User: The target is lactoylglutathione lyase from Methanocorpusculum: MQFRMIHNNINVLDLNRSMNFYAEALGLFEVKRIVPESGDVTIVFLGDGRSDHKLELTQITGRTEPYEPGDNGRHLAFSTDDFHRSLEKHQKMGCVKSVNKASGFYYLEDPDGYTVEILPIGRG

The starting binder is a nanobody: QLQLVESGGGLVQAGGSMRLSCAASRNTYLLLVGWHRQAPGKQRELVAKIIREGTDYADSVKGRFTISRDNTKNTVYLQMNSLKVEDTAVYYCAAFDLETYREYWGQGTQVTVSS

Modelled complex:
Amino acid sequence: MQFRMIHNNINVLDLNRSMNFYAEALGLFEVKRIVPESGDVTIVFLGDGRSDHKLELTQITGRTEPYEPGDNGRHLAFSTDDFHRSLEKHQKMGCVKSVNKASGFYYLEDPDGYTVEILPIGRG
Amino acid sequence: QLQLVESGGGLVQAGGSMRLSCAASRNTYLLLVGWHRQAPGKQRELVAKIIREGTDYADSVKGRFTISRDNTKNTVYLQMNSLKVEDTAVYYCAAFDLETYREYWGQGTQVTVSS
Repeated sequence: MQFRMIHNNINVLDLNRSMNFYAEALGLFEVKRIVPESGDVTIVFLGDGRSDHKLELTQITGRTEPYEPGDNGRHLAFSTDDFHRSLEKHQKMGCVKSVNKASGFYYLEDPDGYTVEILPIGRG
Repeated sequence: QLQLVESGGGLVQAGGSMRLSCAASRNTYLLLVGWHRQAPGKQRELVAKIIREGTDYADSVKGRFTISRDNTKNTVYLQMNSLKVEDTAVYYCAAFDLETYREYWGQGTQVTVSS
């Protein structure tokens, strides 16, 4: 019996804002969209073109109250082939939450406050 | 499969009240449930929706309509107060299952508000 990771979900207040962030910061792109006839929700799956795993974005139409990420003890991690250039890029974007120089990684904060971890290849 | 049955519609005078019910064939807590309405010659529009504890309303009904849920009866309600002639429409219950990505619709119930 085998299992495979296929996606994780985050709820977002503004789907286009989140899609723009993930495209600019991480090069992710839309691979699937679900819009029920009601229009009460829109769901987008983002891919990196390399892995089977997808990031699912769920927008409840009309919701304006921020989501509560709890103690923020969850992150999605990405590896990069150019750690120093990616850090400079993300610092220019203004989305770097913290840098751990001793351990060699950094965190981003997305538009809804979710934490994304960035590591060099071979670290995760 | 999920079945939705609306009830409670009918004729009411302007300024009156009415409660619509959307009875589901299973628990609605993990469903996004919305009331939509369609007046003759107009596009269907959202009236109110509920998911878990969160609710949202169209601007045209805020303060007059209330959506609520009774989990013991698998039923979502729309309480409509201070009804106006422009509230006249067929009201539909829709449910979207966030686990299967499937959407279900009821058959609709007519609400007619007379002046």

How does it sit on the target?

Reply: The structures and binding effects discussed here are all computed, not measured. Numbering runs sequentially along each chain, without an antibody scheme.

In the binder's CDR3, F96 and Y101 cover a hydrophobic patch formed by target I34, P36, V41, I43 and F45. Binder H36, R44, E103 and W105 meet the target loop carrying E37, S38 and D40. Binder L32 and K49 also lie against D40.

User: Binder E103 rests on target P36 and S38, hydrogen bonding to S38 and the backbone of E37 and S38. Rate the prediction for E103L: helps, hurts, or neutral?

Reply: Hurts badly, and no reliable pose emerges. Leucine removes a negative charge near target E37 and D40, but losing the hydrogen bonds probably costs much more.

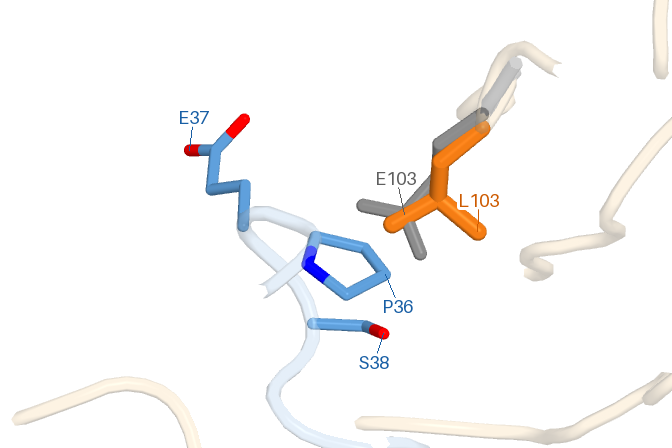
E103L laid onto the parent's pose near target P36, E37 and S38, with the old side chain gray, the new one orange and target residues blue. Throughout, dashed lines are the polar contacts of just the one model drawn; the text follows the consensus of the predictions, so the two can differ.

User: K49, in the binder's CDR2, touches target D40 and hydrogen bonds to the T61 backbone. Does K49E strengthen or weaken the modelled complex?

Reply: Weakens it greatly, leaving the binder's placement uncertain. Reversing the charge puts a carboxylate near target D40, which probably repels it.

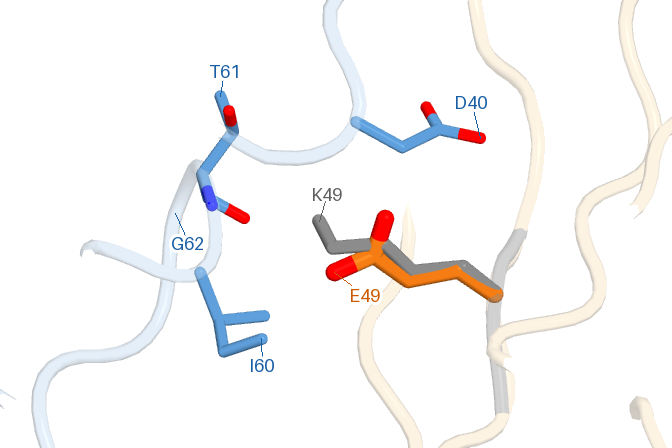
K49E laid onto the parent's pose, with target D40, I60, T61 and G62.

User: A94, in CDR3, has no consistent target contact. Is predicted binding lost with A94L?

Reply: No, it's preserved. Leucine grazes target S38 and D40, and the pose shifts. Among other changes, binder L31 reaches target I43, while binder R44 loses its salt bridge to target E37. Gains and losses seem to cancel, and the start remains the parent.

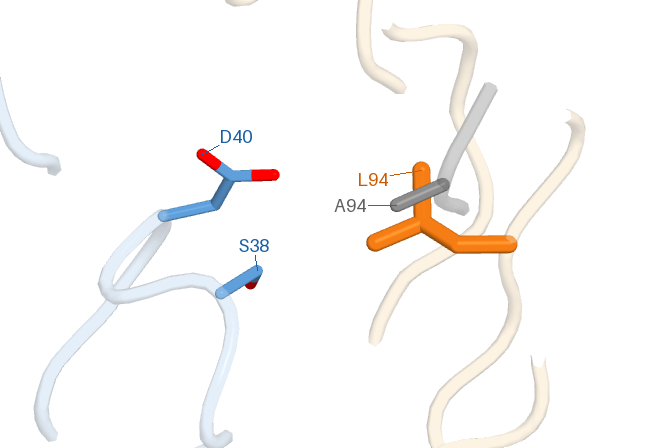
A94L beside target S38 and D40.

User: Is E103W, replacing the glutamate bonded to target E37 and S38, expected to increase affinity?

Reply: No; a large decrease is expected, with no dependable pose. Tryptophan's side chain cannot accept hydrogen bonds as a carboxylate does, and its bulk may crowd the loop.

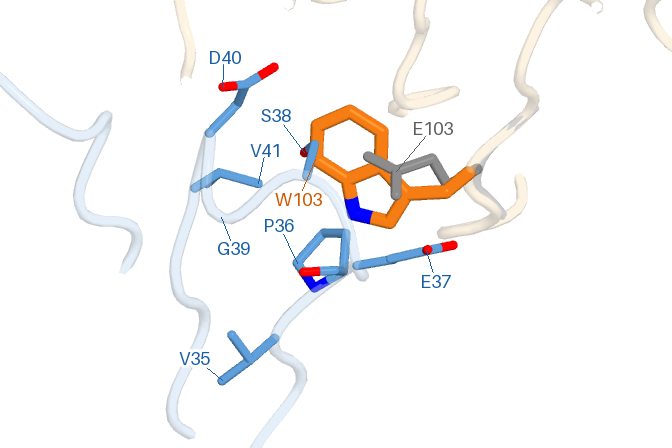
E103W laid onto the parent's pose, with target V35 through V41.

User: Hypothetically, would A94G, removing that methyl group with no steady target partner, make binding worse or better?

Reply: Much worse, by prediction. Glycine makes no lasting contact either. Binder K49 gains contacts, but H36 stops packing on target S38 and the R44 salt bridge disappears. A94L shares those losses harmlessly, so they don't explain this result. Glycine may loosen the base of CDR3.

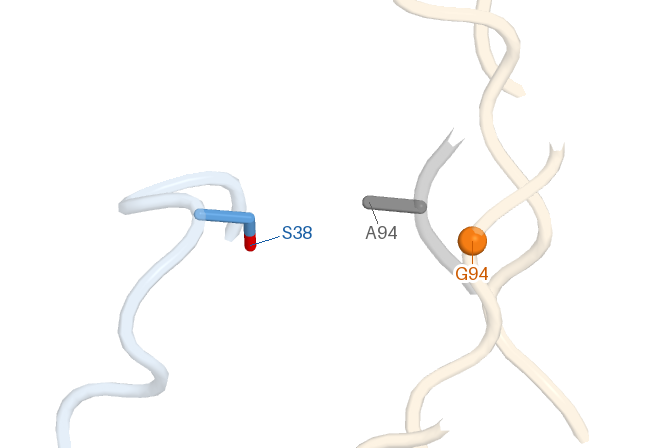
A94G beside target S38.

User: L32, in CDR1, lies against target D40 and V41. How does L32R rate: helps, hurts, or neutral?

Reply: Hurts predicted binding severely, and the complex has no trustworthy arrangement. Although arginine could in principle pair with D40, it is probably too long and polar for the space beside V41.

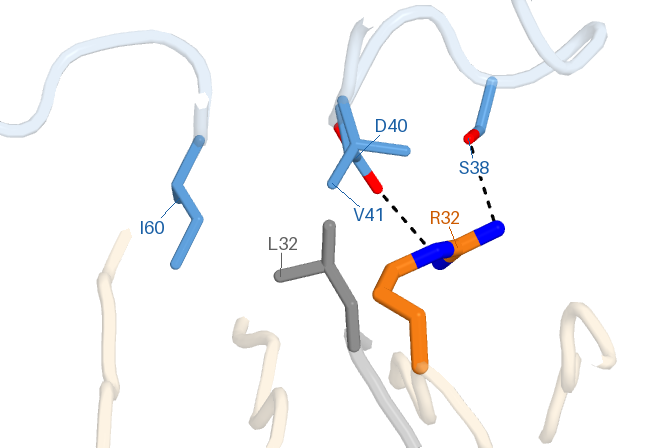
L32R with target S38, D40, V41 and I60.

User: E103F puts an aromatic ring where glutamate meets target P36, E37 and S38. Does it strengthen or weaken the complex?

Reply: It is predicted to weaken it sharply, with no clear pose. Rings often stack well on proline, but any such benefit apparently cannot replace the hydrogen bonds.

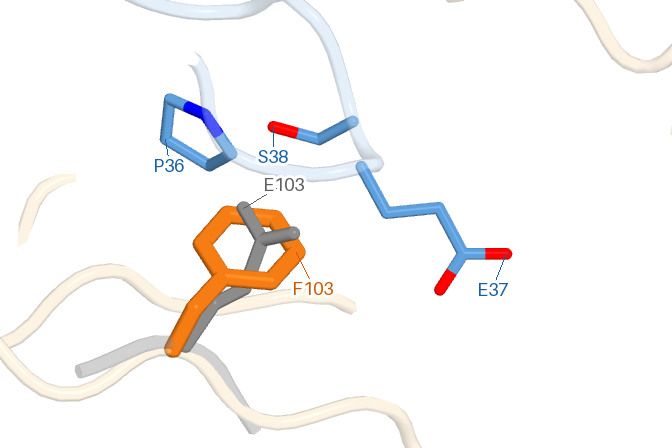
E103F laid onto the parent's pose, with target P36, E37 and S38.

User: E103N keeps a polar group at the position bonded to target E37 and S38. Is binding lost?

Reply: Yes, computed binding declines steeply, and the binder cannot be placed reliably. Asparagine is shorter and uncharged, so the loop seems to need glutamate's reach, its carboxylate, or both.

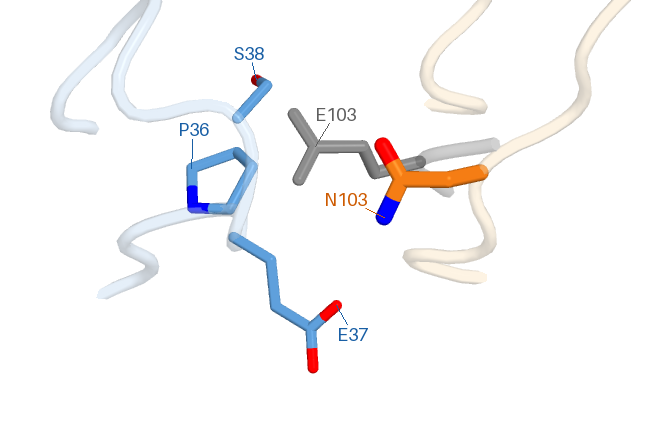
E103N with target P36, E37 and S38.

User: Is L32N, swapping the leucine against target D40 and V41 for a similarly sized amide, expected to increase affinity?

Reply: No; a large drop is expected, and the pose is unresolved. Together with L32R, this suggests that the contact with V41 depends on nonpolar character, beyond size alone.

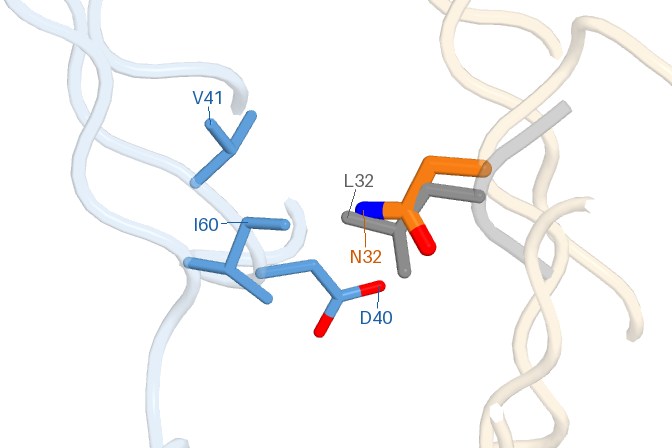
L32N with target D40, V41 and I60.

User: L98, in CDR3, makes no persistent contact with the target. Would L98F make this a worse binder or a better one?

Reply: A better one, in the prediction. F98 settles on target V41 and I43, and binder K49 gains contact with target I60. The larger ring probably covers hydrophobic strand surface that leucine misses. This design becomes the parent.

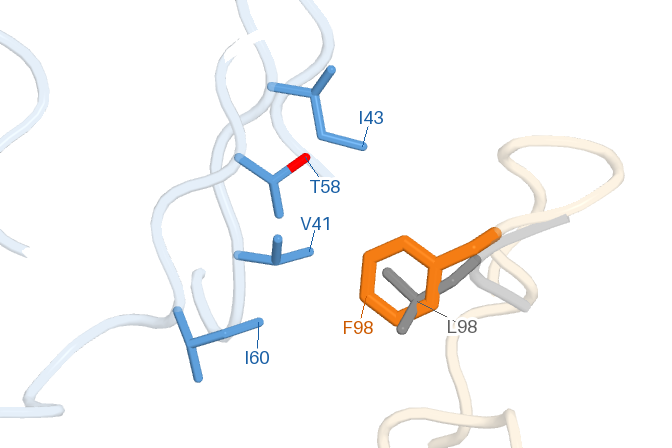
L98F with target V41, I43, T58 and I60.

User: In this parent, binder K49 touches target I60 and bonds to the T61 backbone. Rate K49G: helps, hurts, or neutral?

Reply: Neutral for predicted binding, so lysine stays. Glycine gives up those contacts, which suggests they contribute little. The K49E penalty then more likely comes from adding an acid than from removing lysine.

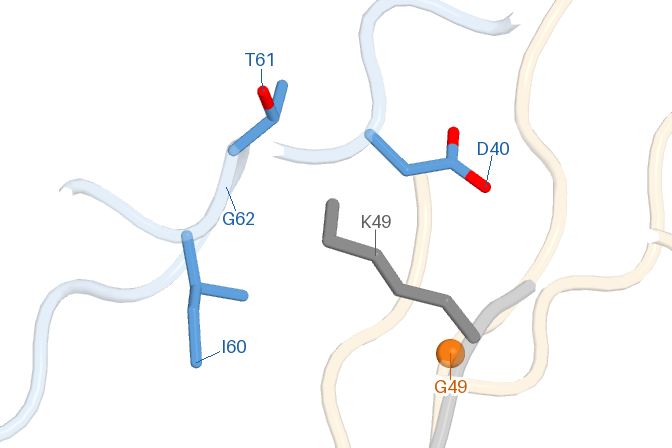
K49G with target D40, I60, T61 and G62.

User: E103A trims the side chain bonded to target E37 and S38 to a methyl. Does the modelled complex strengthen or weaken?

Reply: It weakens greatly. Alanine only brushes target P36 and S38, the hydrogen bonds vanish, and binder R44 loses its salt bridge, though F98 reaches target T58. Alanine is unlikely to crowd anything, so the missing polar contacts are the probable cause.

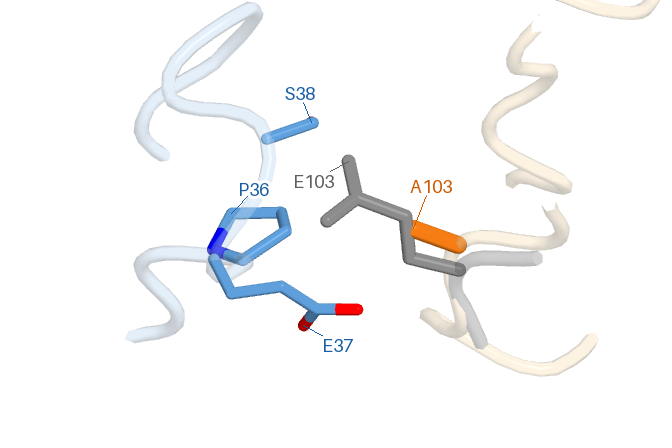
E103A with target P36, E37 and S38.

User: E103Y offers that same target loop a ring and hydroxyl in place of the carboxylate. Is binding lost?

Reply: Yes, predicted binding falls far below the parent's, without a convincing pose. A hydroxyl on a bulky, rigid ring probably cannot reproduce glutamate's bonding geometry.

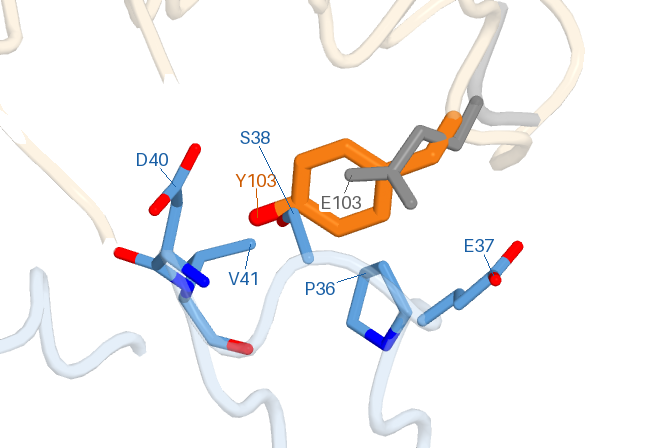
E103Y laid onto the parent's pose, with target P36, E37, S38, D40 and V41.

User: Is K49V, replacing the lysine that meets target I60 and T61, expected to raise affinity?

Reply: No; a decrease is expected. Valine makes only glancing contact with target D40 and I60, while binder D56 comes against target R63. Since glycine is tolerated, lost lysine contacts don't explain it. Valine's branching near the backbone may fit poorly here.

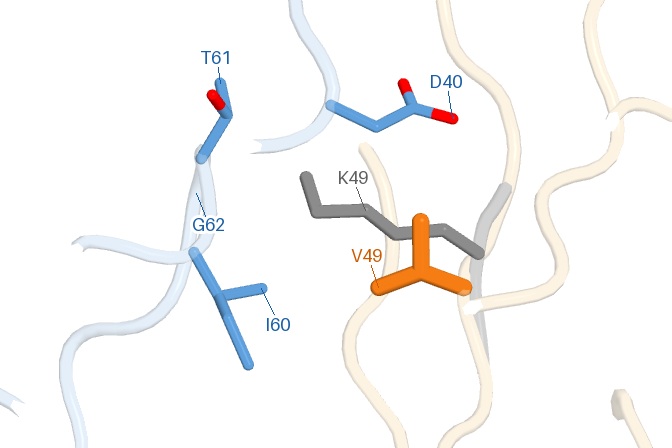
K49V with target D40, I60, T61 and G62.

User: Binder F96 nestles among target I34, P36, V41 and I43. Hypothetically, would F96Y make binding worse or better?

Reply: Far worse, as modelled. Tyrosine keeps P36 and V41 but loses I34 and I43. Binder Y101 also leaves I43, and new contacts from Y101 to target H7 and F98 to target T58 don't compensate. The hydroxyl probably suits this nonpolar patch poorly and displaces the ring.

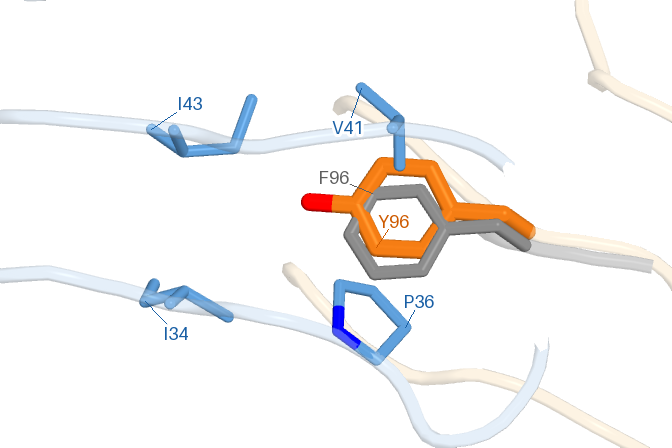
F96Y with target I34, P36, V41 and I43.

User: Rate K49H, another substitution for the lysine against target I60 and T61: helps, hurts, or neutral?

Reply: Neutral, by prediction. Histidine keeps the hydrogen bond to the T61 backbone but not the I60 packing, which again appears dispensable. The parent is unchanged.

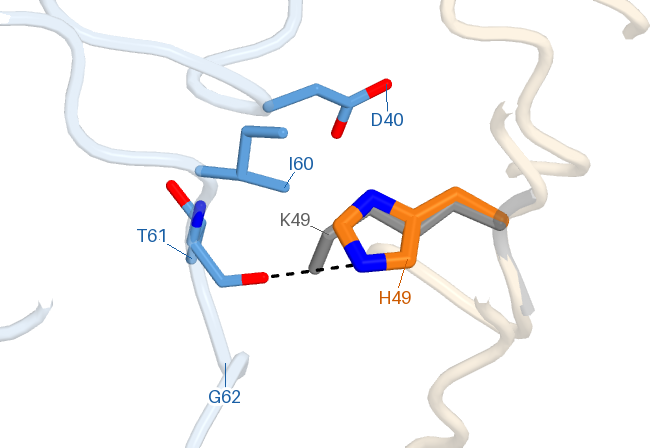
K49H with target D40, I60, T61 and G62.

User: Binder F98 lies on target V41 and I43. Does F98T strengthen or weaken the complex?

Reply: Weakens the computed complex by a wide margin. Threonine holds no steady contact with the target. Like the earlier leucine, it seems unable to reach the patch, and it is also more polar.

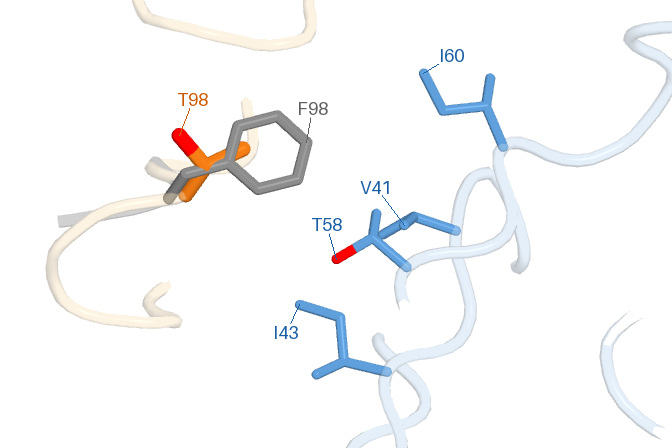
F98T with target V41, I43, T58 and I60.

User: D56, in the binder's CDR2, only skims target T61, G62 and R63. Is D56I expected to increase affinity?

Reply: Yes, an increase is expected. Isoleucine packs against G62 and R63. Binder K49 leaves target I60 and forms a salt bridge and backbone hydrogen bond with target D40. Isoleucine may suit the exposed glycine and arginine's aliphatic stem, and removing the acid may free K49 to pair with D40. This design is the new parent.

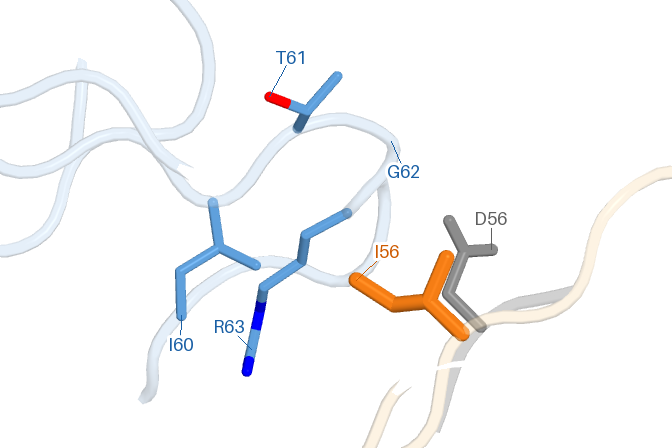
D56I with target I60, T61, G62 and R63.

User: Binder I51, also in CDR2, touches target I60. Would I51Y make binding worse or better?

Reply: Neither, according to the prediction. Tyrosine still rests on I60, while binder F98 and Y101 add packing on target T58 and E56, respectively. The position seems to have room for a ring without profiting from it, so I51 stays.

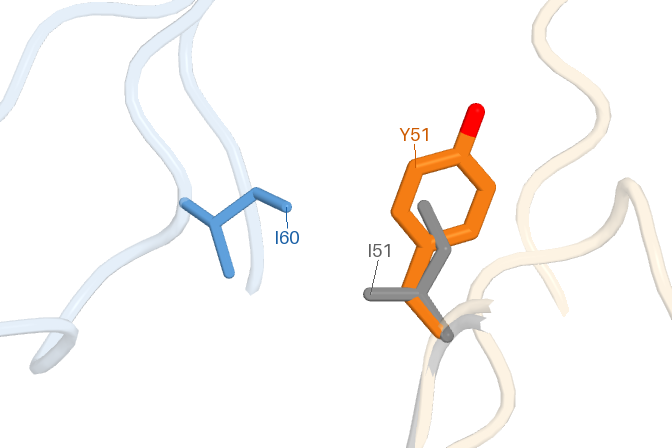
I51Y beside target I60.

User: Which design is best overall, and what does this target want from a binder?

Reply: The best carries D56I/L98F and is predicted to bind far better than the start: QLQLVESGGGLVQAGGSMRLSCAASRNTYLLLVGWHRQAPGKQRELVAKIIREGTIYADSVKGRFTISRDNTKNTVYLQMNSLKVEDTAVYYCAAFDFETYREYWGQGTQVTVSS

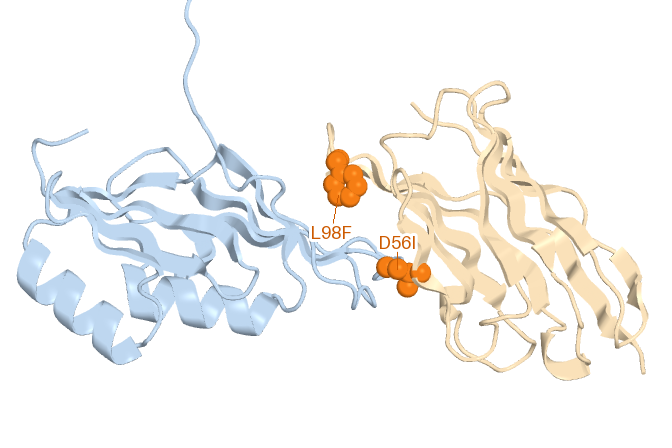
The whole final complex, with the target pale blue, the binder pale orange and the D56I/L98F side chains as orange spheres.

The predictions favor hydrophobic cover over the target's strands. That means phenylalanine at binder positions 96 and 98, against target V41 and I43, with L32 alongside. A hydroxyl at 96, a smaller residue at 98 or a polar one at 32 is disfavored.

At the target's E37 and S38 loop, they favor glutamate at binder position 103 over every replacement tried, despite the nearby acids, probably because it hydrogen bonds to the backbone. Binder H36, R44, Y101 and W105 also line the interface, though no substitution tests them.

In CDR2, they favor isoleucine over aspartate at 56, against target G62 and R63. Position 51 accepts isoleucine or tyrosine, and 49 accepts lysine, histidine or glycine. They disfavor valine and especially glutamate at 49, as well as glycine at 94, at the base of CDR3.